# Editing a minibinder against a CarD family regulator

The target was a CarD family transcriptional regulator from Eubacteriales.

Target sequence: MFSVGQTVLYGTNGVCRIEKITTRRVGSSEMEYYVLKPVRSDCSTVFVPTSNETLVSRMRFVKSADEVRAILDDRTFSIDWIDNKNERAERFRGIISGEDCRELVALVRLLHTRAAAVTAQGKRLHIFDDRILREAEKMVGDEIATSLGVTREEAISLIIS

Starting binder: QELSEAELLFINFLQNEGSRYIFWFEIFLELNDDDDDDDDDEDSERFFQAIIEDFIEFYKEYLEEYLRIAAASQ

Structure prediction before any mutation:
Amino acid sequence: MFSVGQTVLYGTNGVCRIEKITTRRVGSSEMEYYVLKPVRSDCSTVFVPTSNETLVSRMRFVKSADEVRAILDDRTFSIDWIDNKNERAERFRGIISGEDCRELVALVRLLHTRAAAVTAQGKRLHIFDDRILREAEKMVGDEIATSLGVTREEAISLIIS
Amino acid sequence: QELSEAELLFINFLQNEGSRYIFWFEIFLELNDDDDDDDDDEDSERFFQAIIEDFIEFYKEYLEEYLRIAAASQ
Repeated sequence: MFSVGQTVLYGTNGVCRIEKITTRRVGSSEMEYYVLKPVRSDCSTVFVPTSNETLVSRMRFVKSADEVRAILDDRTFSIDWIDNKNERAERFRGIISGEDCRELVALVRLLHTRAAAVTAQGKRLHIFDDRILREAEKMVGDEIATSLGVTREEAISLIIS
Repeated sequence: QELSEAELLFINFLQNEGSRYIFWFEIFLELNDDDDDDDDDEDSERFFQAIIEDFIEFYKEYLEEYLRIAAASQ
């Protein structure tokens, strides 16, 4: 279970702080909600019904600094490049949707390595690869930044260094 | 006109969860705009179908929540 003041990840909403747990009256019943505030923005507050196991299962704690350092130091886990763009997009969709920190770090590393390789040939990443890279950087960069107390940019530098 | 509590909660859920599916639909469109790549219609169709299946599951969760709130509000 999650408590007020804890920092969580909630899908593509990114890093959120649990601001409060509130009850709203819905007819003759009461519904309990986690009220999540995204850390980075004036974006919409997120309401997650505490009784909806599917939605609650999308929430997880931000990794600790020690967990993040272990993930960053582990270079044995990697993701292979896939030449077929549709197969590659499906693989990357699975990684983004799975929201696993280790997989996202590996994805960012893969796409930065690929970007450097194609730039050396006078080319650019396909637009869709670049968009996936940006999304992965947002997701895992914000988590690492929160965990280590650094900026997103500094977090990305740690990933690709 | 002000939105009902049920409408506000449902719209908030869609805004905060729906963006992931819009992102993937945009990726799908970009995959299909590339003229020079080896496009396999089966692979492209499978990618689109997977997004749709995930979207249907996402939509069912929010629709059920909306209907529950709307019914309780009567």

All structures and binding outcomes here were computed, not measured.

## Round 1: E26R+F47H

Binder E26 formed a salt bridge with target R131, and binder F47 rested against target A89, E90 and R93. The predicted interaction between the target and the E26R+F47H variant suffered, so the starting binder remained the parent sequence, the best design so far and the base for further edits.

No reliable pose emerged. Charge repulsion at target R131 and poorer packing by the more polar histidine were both plausible causes.

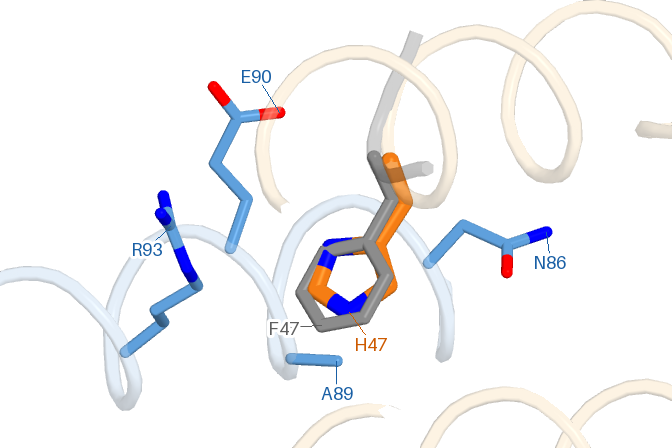
Binder F47H, old side chain in gray and new in orange, with target N86, A89, E90 and R93 in blue. Each close-up shows one of several predicted models, with close polar atoms joined by dashes; the text follows the consensus of the predictions, so the two can differ.

## Round 2: F23L+D34E

Binder F23 touched target R131, I132 and E135, while loop residue D34 paired with target K85. What F23L+D34E did, basically, was leave predicted binding as it was, and neither edit was kept.

L23 lost target I132 and E34 found no stable partner. New contacts, binder I27 with target I132 and binder R20 with target I96 and E99, may have compensated.

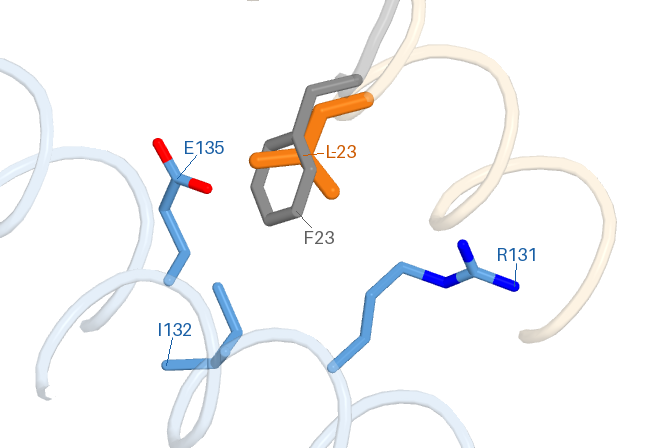
Binder F23L beside target R131, I132 and E135.

## Round 3: N16M+I51L

Binder N16 lay against target N13, and binder I51 grazed target R93. Predicted affinity for N16M+I51L came back flat, and the parent sequence stood.

M16 reached target Y10 and G11 instead, while L51 stayed marginal. Contacts elsewhere were both gained and lost, apparently an even trade.

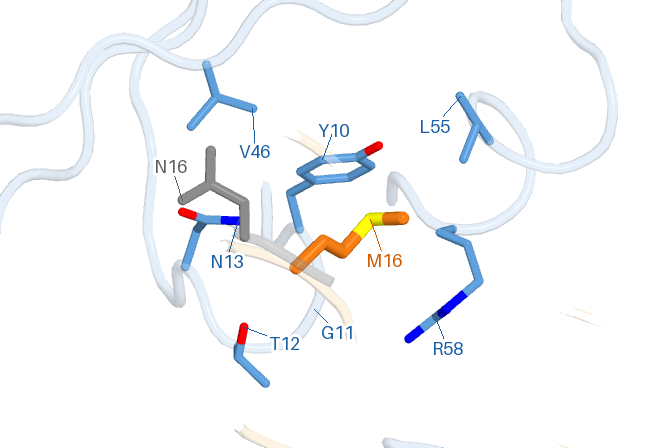
Binder N16M near target Y10, G11, T12 and N13.

## Round 4: E17V+R20M

Binder E17 formed a salt bridge with target R58, and binder R20 leaned on target T12. With E17V+R20M installed, the design was predicted to be an equivalent binder and was set aside.

V17 made no lasting contact, but M20 still met target T12. Neither charge seemed essential in this background.

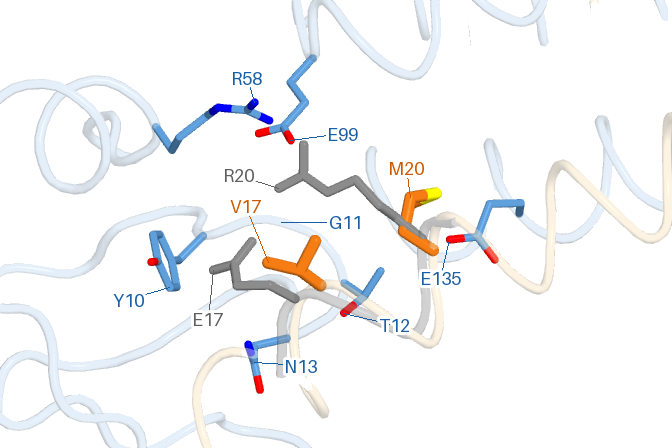
Binder E17V+R20M with target T12, R58, E99 and E135.

## Round 5: N16F+F47Y

Binder N16 adjoined target N13, and binder F47 covered target A89, E90 and R93. After N16F+F47Y, the binder was expected to bind more loosely, so both edits were dropped.

F16 touched target Y10, G11 and R58, and Y47 kept the old partners. These contacts did not explain the decline, though ring bulk at position 16 or a partly buried hydroxyl at 47 could have been costly.

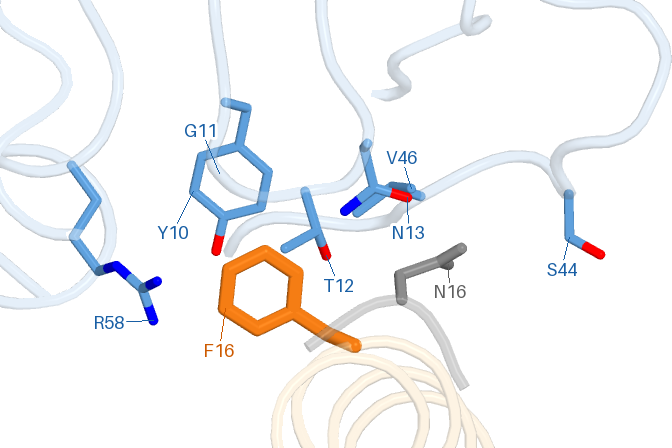
Binder N16F among target Y10, G11, N13 and R58.

## Round 6: D34S+D54E

Binder D34 and D54 formed salt bridges with target K85 and R93, respectively. The modelled interaction with the D34S+D54E variant was essentially unaffected, and the parent sequence stayed.

S34 hydrogen-bonded to target K85 and E54 preserved the bridge, so both probably filled much the same roles as before.

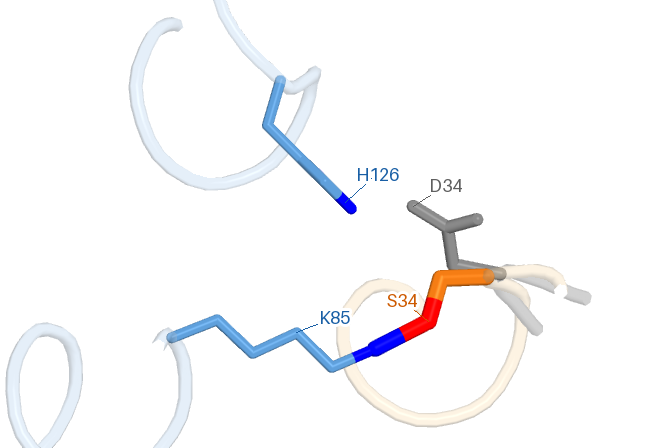
Binder D34S near target K85 and H126.

## Round 7: E5I+D39N

Binder E5, early in the first helix, packed against target R24 and paired with its charge. Loop residue D39 paired with target K85. What E5I+D39N did was boost predicted binding, and this variant became the parent sequence.

I5 nestled against target R24, Y33 and F47, binder L9 gained target P49, and binder N39 had no persistent partner. Hydrophobic packing on the aromatic residues of the target's strands may have outweighed the lost salt bridges, although neither edit was tested alone.

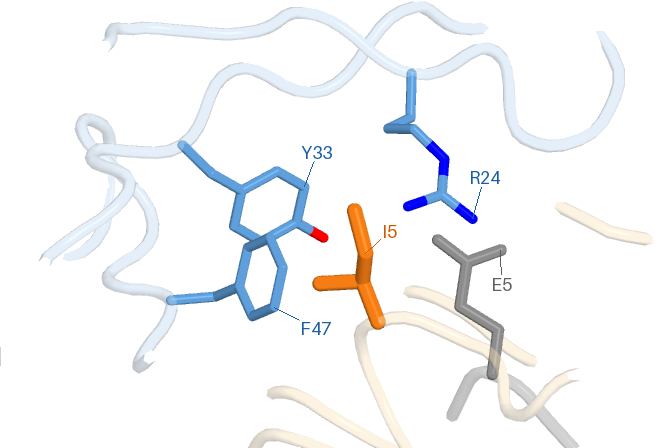
Binder E5I with target R24, Y33 and F47, the old binder overlaid on the new pose.

## Round 8: E26M+L31F

Binder E26 paired with target R131. Binder L31 sat among target K85, A89 and F128, with a backbone hydrogen bond to that lysine. Predicted affinity for E26M+L31F fell sharply, and the pair was discarded.

M26 only brushed target R131, while F31 kept the packing partners but lost the hydrogen bond. Either the missing salt bridge or an oversized ring could have been responsible.

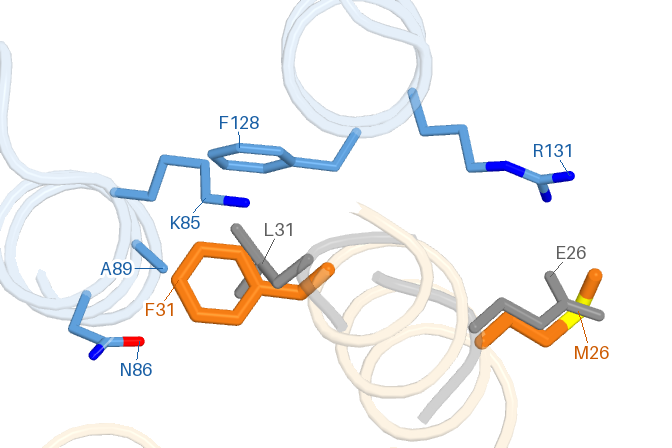
Binder E26M+L31F with target K85, A89, F128 and R131.

## Round 9: L8G+F47L

Binder L8 touched target F47, while the binder's own F47 lay on target A89, E90 and R93. With L8G+F47L installed, the design was modelled as an inferior binder and was not kept.

G8 held no stable contact, and L47 retained only target E90. Both edits removed nonpolar surface, and glycine may also have weakened the helix.

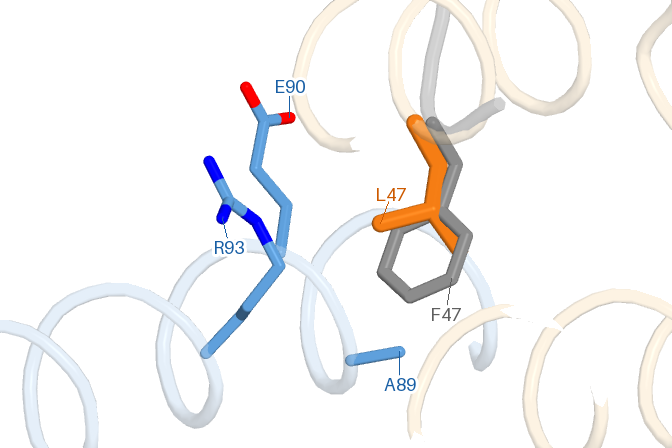
Binder F47L facing target A89, E90 and R93.

## Round 10: D43Q+D54S

In the binder's second helix, D43 touched target N86 and D54 paired with target R93. After D43Q+D54S, the binder was predicted to bind tighter and became the parent sequence.

Q43 added a hydrogen bond to target N84, and binder N39 engaged target K85 and N86. S54 hardly reached target R93. The new polar contacts, or less crowding of negative charge on this acidic binder, may have repaid the lost bridge.

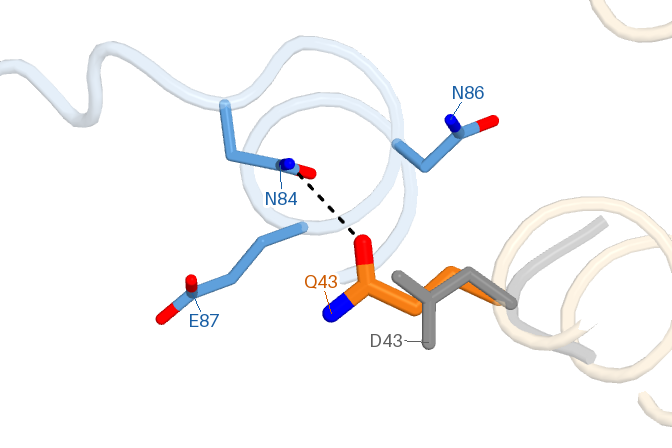
Binder D43Q beside target N84, N86 and E87.

## Round 11: N12Y+N39Y

Binder N12 rested on target V46, while binder N39 touched target K85 and hydrogen-bonded to target N86. The predicted interaction with the N12Y+N39Y variant suffered badly, and the parent sequence stood.

Y12 added target Y10, but Y39 merely skimmed target N86, and binder Q43 lost its hydrogen bond. One or both sites may have suited a compact amide better than a ring.

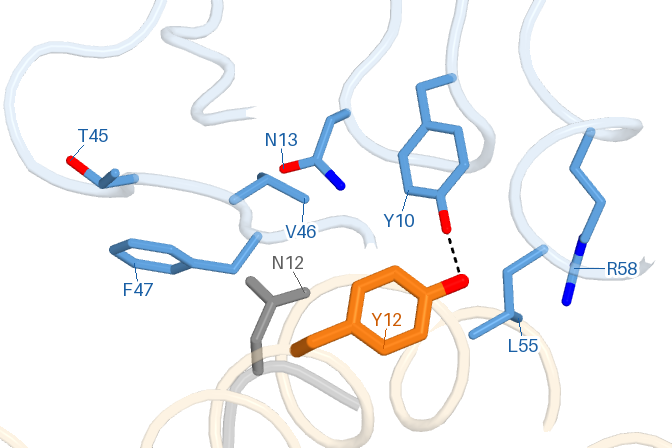
Binder N12Y near target Y10, T45, V46 and F47.

## Round 12: N16W+I27W

Binder N16 hydrogen-bonded to target N13, and binder I27 fitted against target F128, R131 and I132. What N16W+I27W did was greatly reduce predicted binding, so it was dropped.

The binder could not be placed with confidence. Crowding by either tryptophan was a reasonable guess, with no contacts to confirm it.

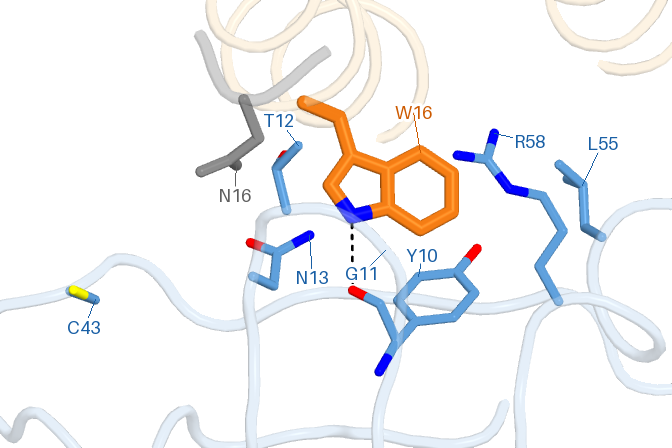
Binder N16W with target Y10, T12, N13 and R58.

## Round 13: F47L+Y62F

Binder F47 covered target A89, E90 and R93, and binder Y62 touched target L55 and hydrogen-bonded to target Y10. Computed affinity for F47L+Y62F went down, and neither edit was retained.

L47 only grazed its partners, and F62 kept target L55 without the hydrogen bond. Every replacement of binder F47 had accompanied a decline, suggesting that phenylalanine fitted best, though each came with another edit.

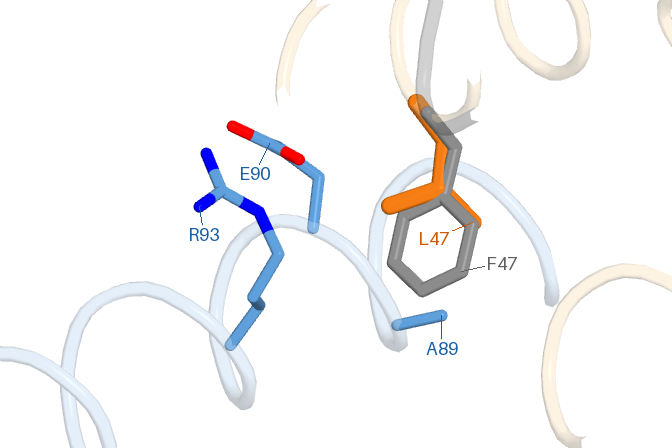
Binder F47L alongside target A89, E90 and R93.

## Round 14: R20K+W24V

Binder R20 touched target T12 and paired with target E135, while binder W24 lay across target R93, I96 and I132. With R20K+W24V installed, the design was predicted to be a far inferior binder and was discarded.

The pose was too uncertain to read. Since position 20 had tolerated methionine earlier, losing the broad tryptophan surface seemed the likelier cause.

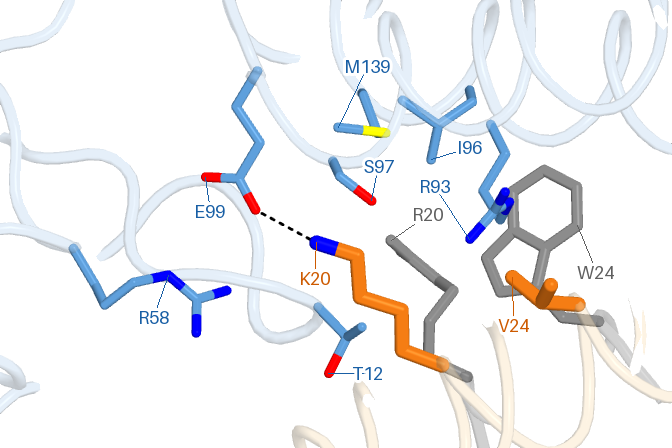
Binder R20K+W24V with target T12, R93, I96 and E99.

## Round 15: S4T+N12I

Binder S4 had no regular partner, and binder N12 touched target V46. After S4T+N12I, the binder was expected to bind much more loosely, leaving the parent sequence in place.

T4 brushed target R24, and I12 shifted to target F47 and P49. Binder I5 lost target R24 and F47, suggesting that the first helix had been pushed out of position.

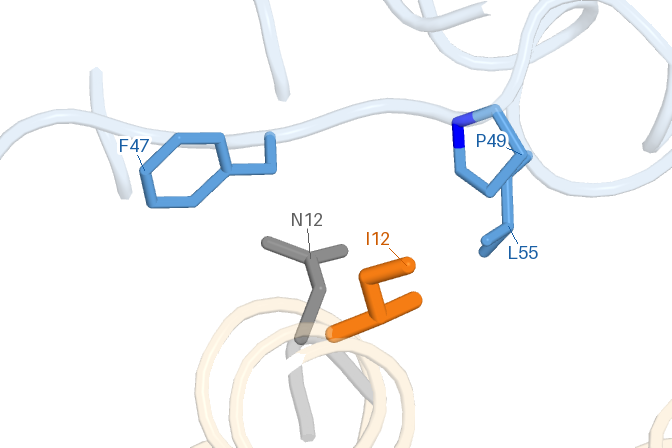
Binder N12I with target F47, P49 and L55, the old binder overlaid on the new pose.

## Round 16: N16A+A50K

Binder N16 hydrogen-bonded to target N13, and binder A50 scarcely reached target E90 and R93. The predicted interaction with the N16A+A50K variant benefited, and it became the parent sequence.

A16 settled on target T12, and binder N12 gained hydrogen bonds to the backbone of target T45 and F47. K50 formed a salt bridge with target E90, despite the nearby positive charge of target R93. A closer fit along the strand and the new charge pair could both have helped.

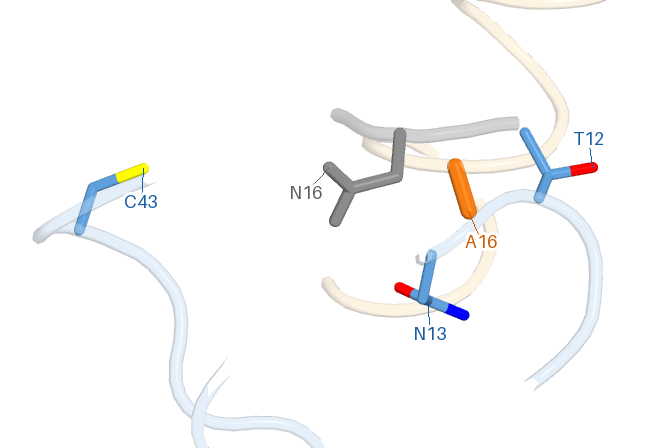
Binder N16A beside target T12, N13 and C43.

## Round 17: A16N+S73E

Binder A16 sat on target T12, and binder S73 skimmed target V26 and G27. What A16N+S73E did was reduce predicted binding, and it was not carried forward.

N16 regained its hydrogen bond to target N13, and E73 touched target V26. However, binder E17 lost a hydrogen bond to target T12 and binder E61 a salt bridge to target R58, perhaps outweighing those gains.

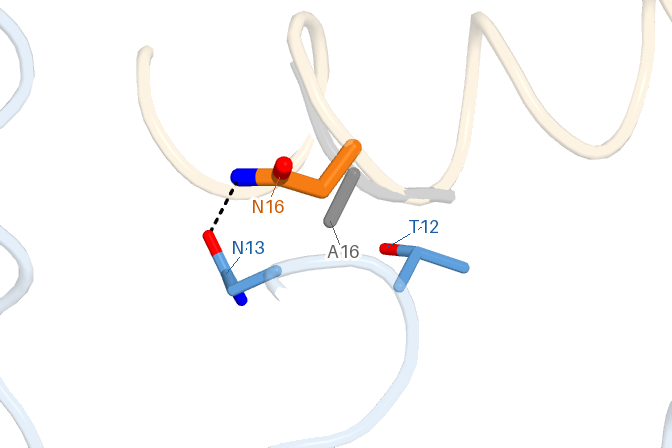
Binder A16N next to target T12 and N13.

## Round 18: I69L+S73E

Binder I69 rested on target V26, and binder S73 lay at the edge of target V26 and G27. Predicted affinity for I69L+S73E was about level, and the parent sequence stayed.

Both new side chains touched target V26, and L69 added target M31. The apparent tolerance of S73E pointed to A16N as the likelier cause of the previous decline.

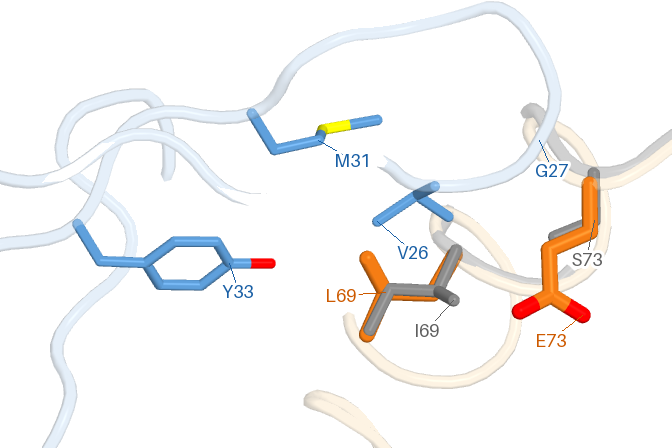
Binder I69L+S73E with target V26, G27, M31 and Y33.

## Final design: E5I+N16A+D39N+D43Q+A50K+D54S

The best design came from round 16 and carried the edits of rounds 7 and 10. It was predicted to bind far better than the starting binder, with a confidently modelled interface.

Final sequence: QELSIAELLFINFLQAEGSRYIFWFEIFLELNDDDDDDNDDEQSERFFQKIIESFIEFYKEYLEEYLRIAAASQ

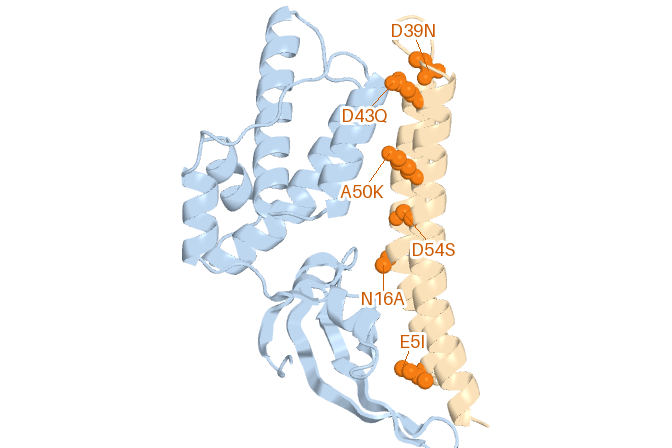
The final complex, with the target in pale blue, the binder in pale orange and side chains changed from the start as orange spheres.

## What the predictions favored

Against the target's strands and adjoining loops, the predictions favored hydrophobic binder residues I5, L8 and L9 around target F47. They also favored a compact amide at binder position 12 to hydrogen-bond with the target backbone, and alanine at 16. Nearby, binder Y62 offered a hydrogen bond to target Y10.

Against the target's helices, binder aromatics F23, W24 and F47 and aliphatics I27 and L31 carried the packing, though position 23 tolerated leucine. Complementary charges surrounded them: binder E26 and E30 with target R131, binder R20 with target E135, and binder K50 with target E90. The best design had neutral polar residues in place of aspartates at binder positions 39, 43 and 54.

The binder changes to avoid were rings at 12, 16, 27 or 31, isoleucine at 12, shrinking L8 or W24, replacing F47 and removing the acid at 26. Because every round paired its edits, these single-position preferences remained inferences.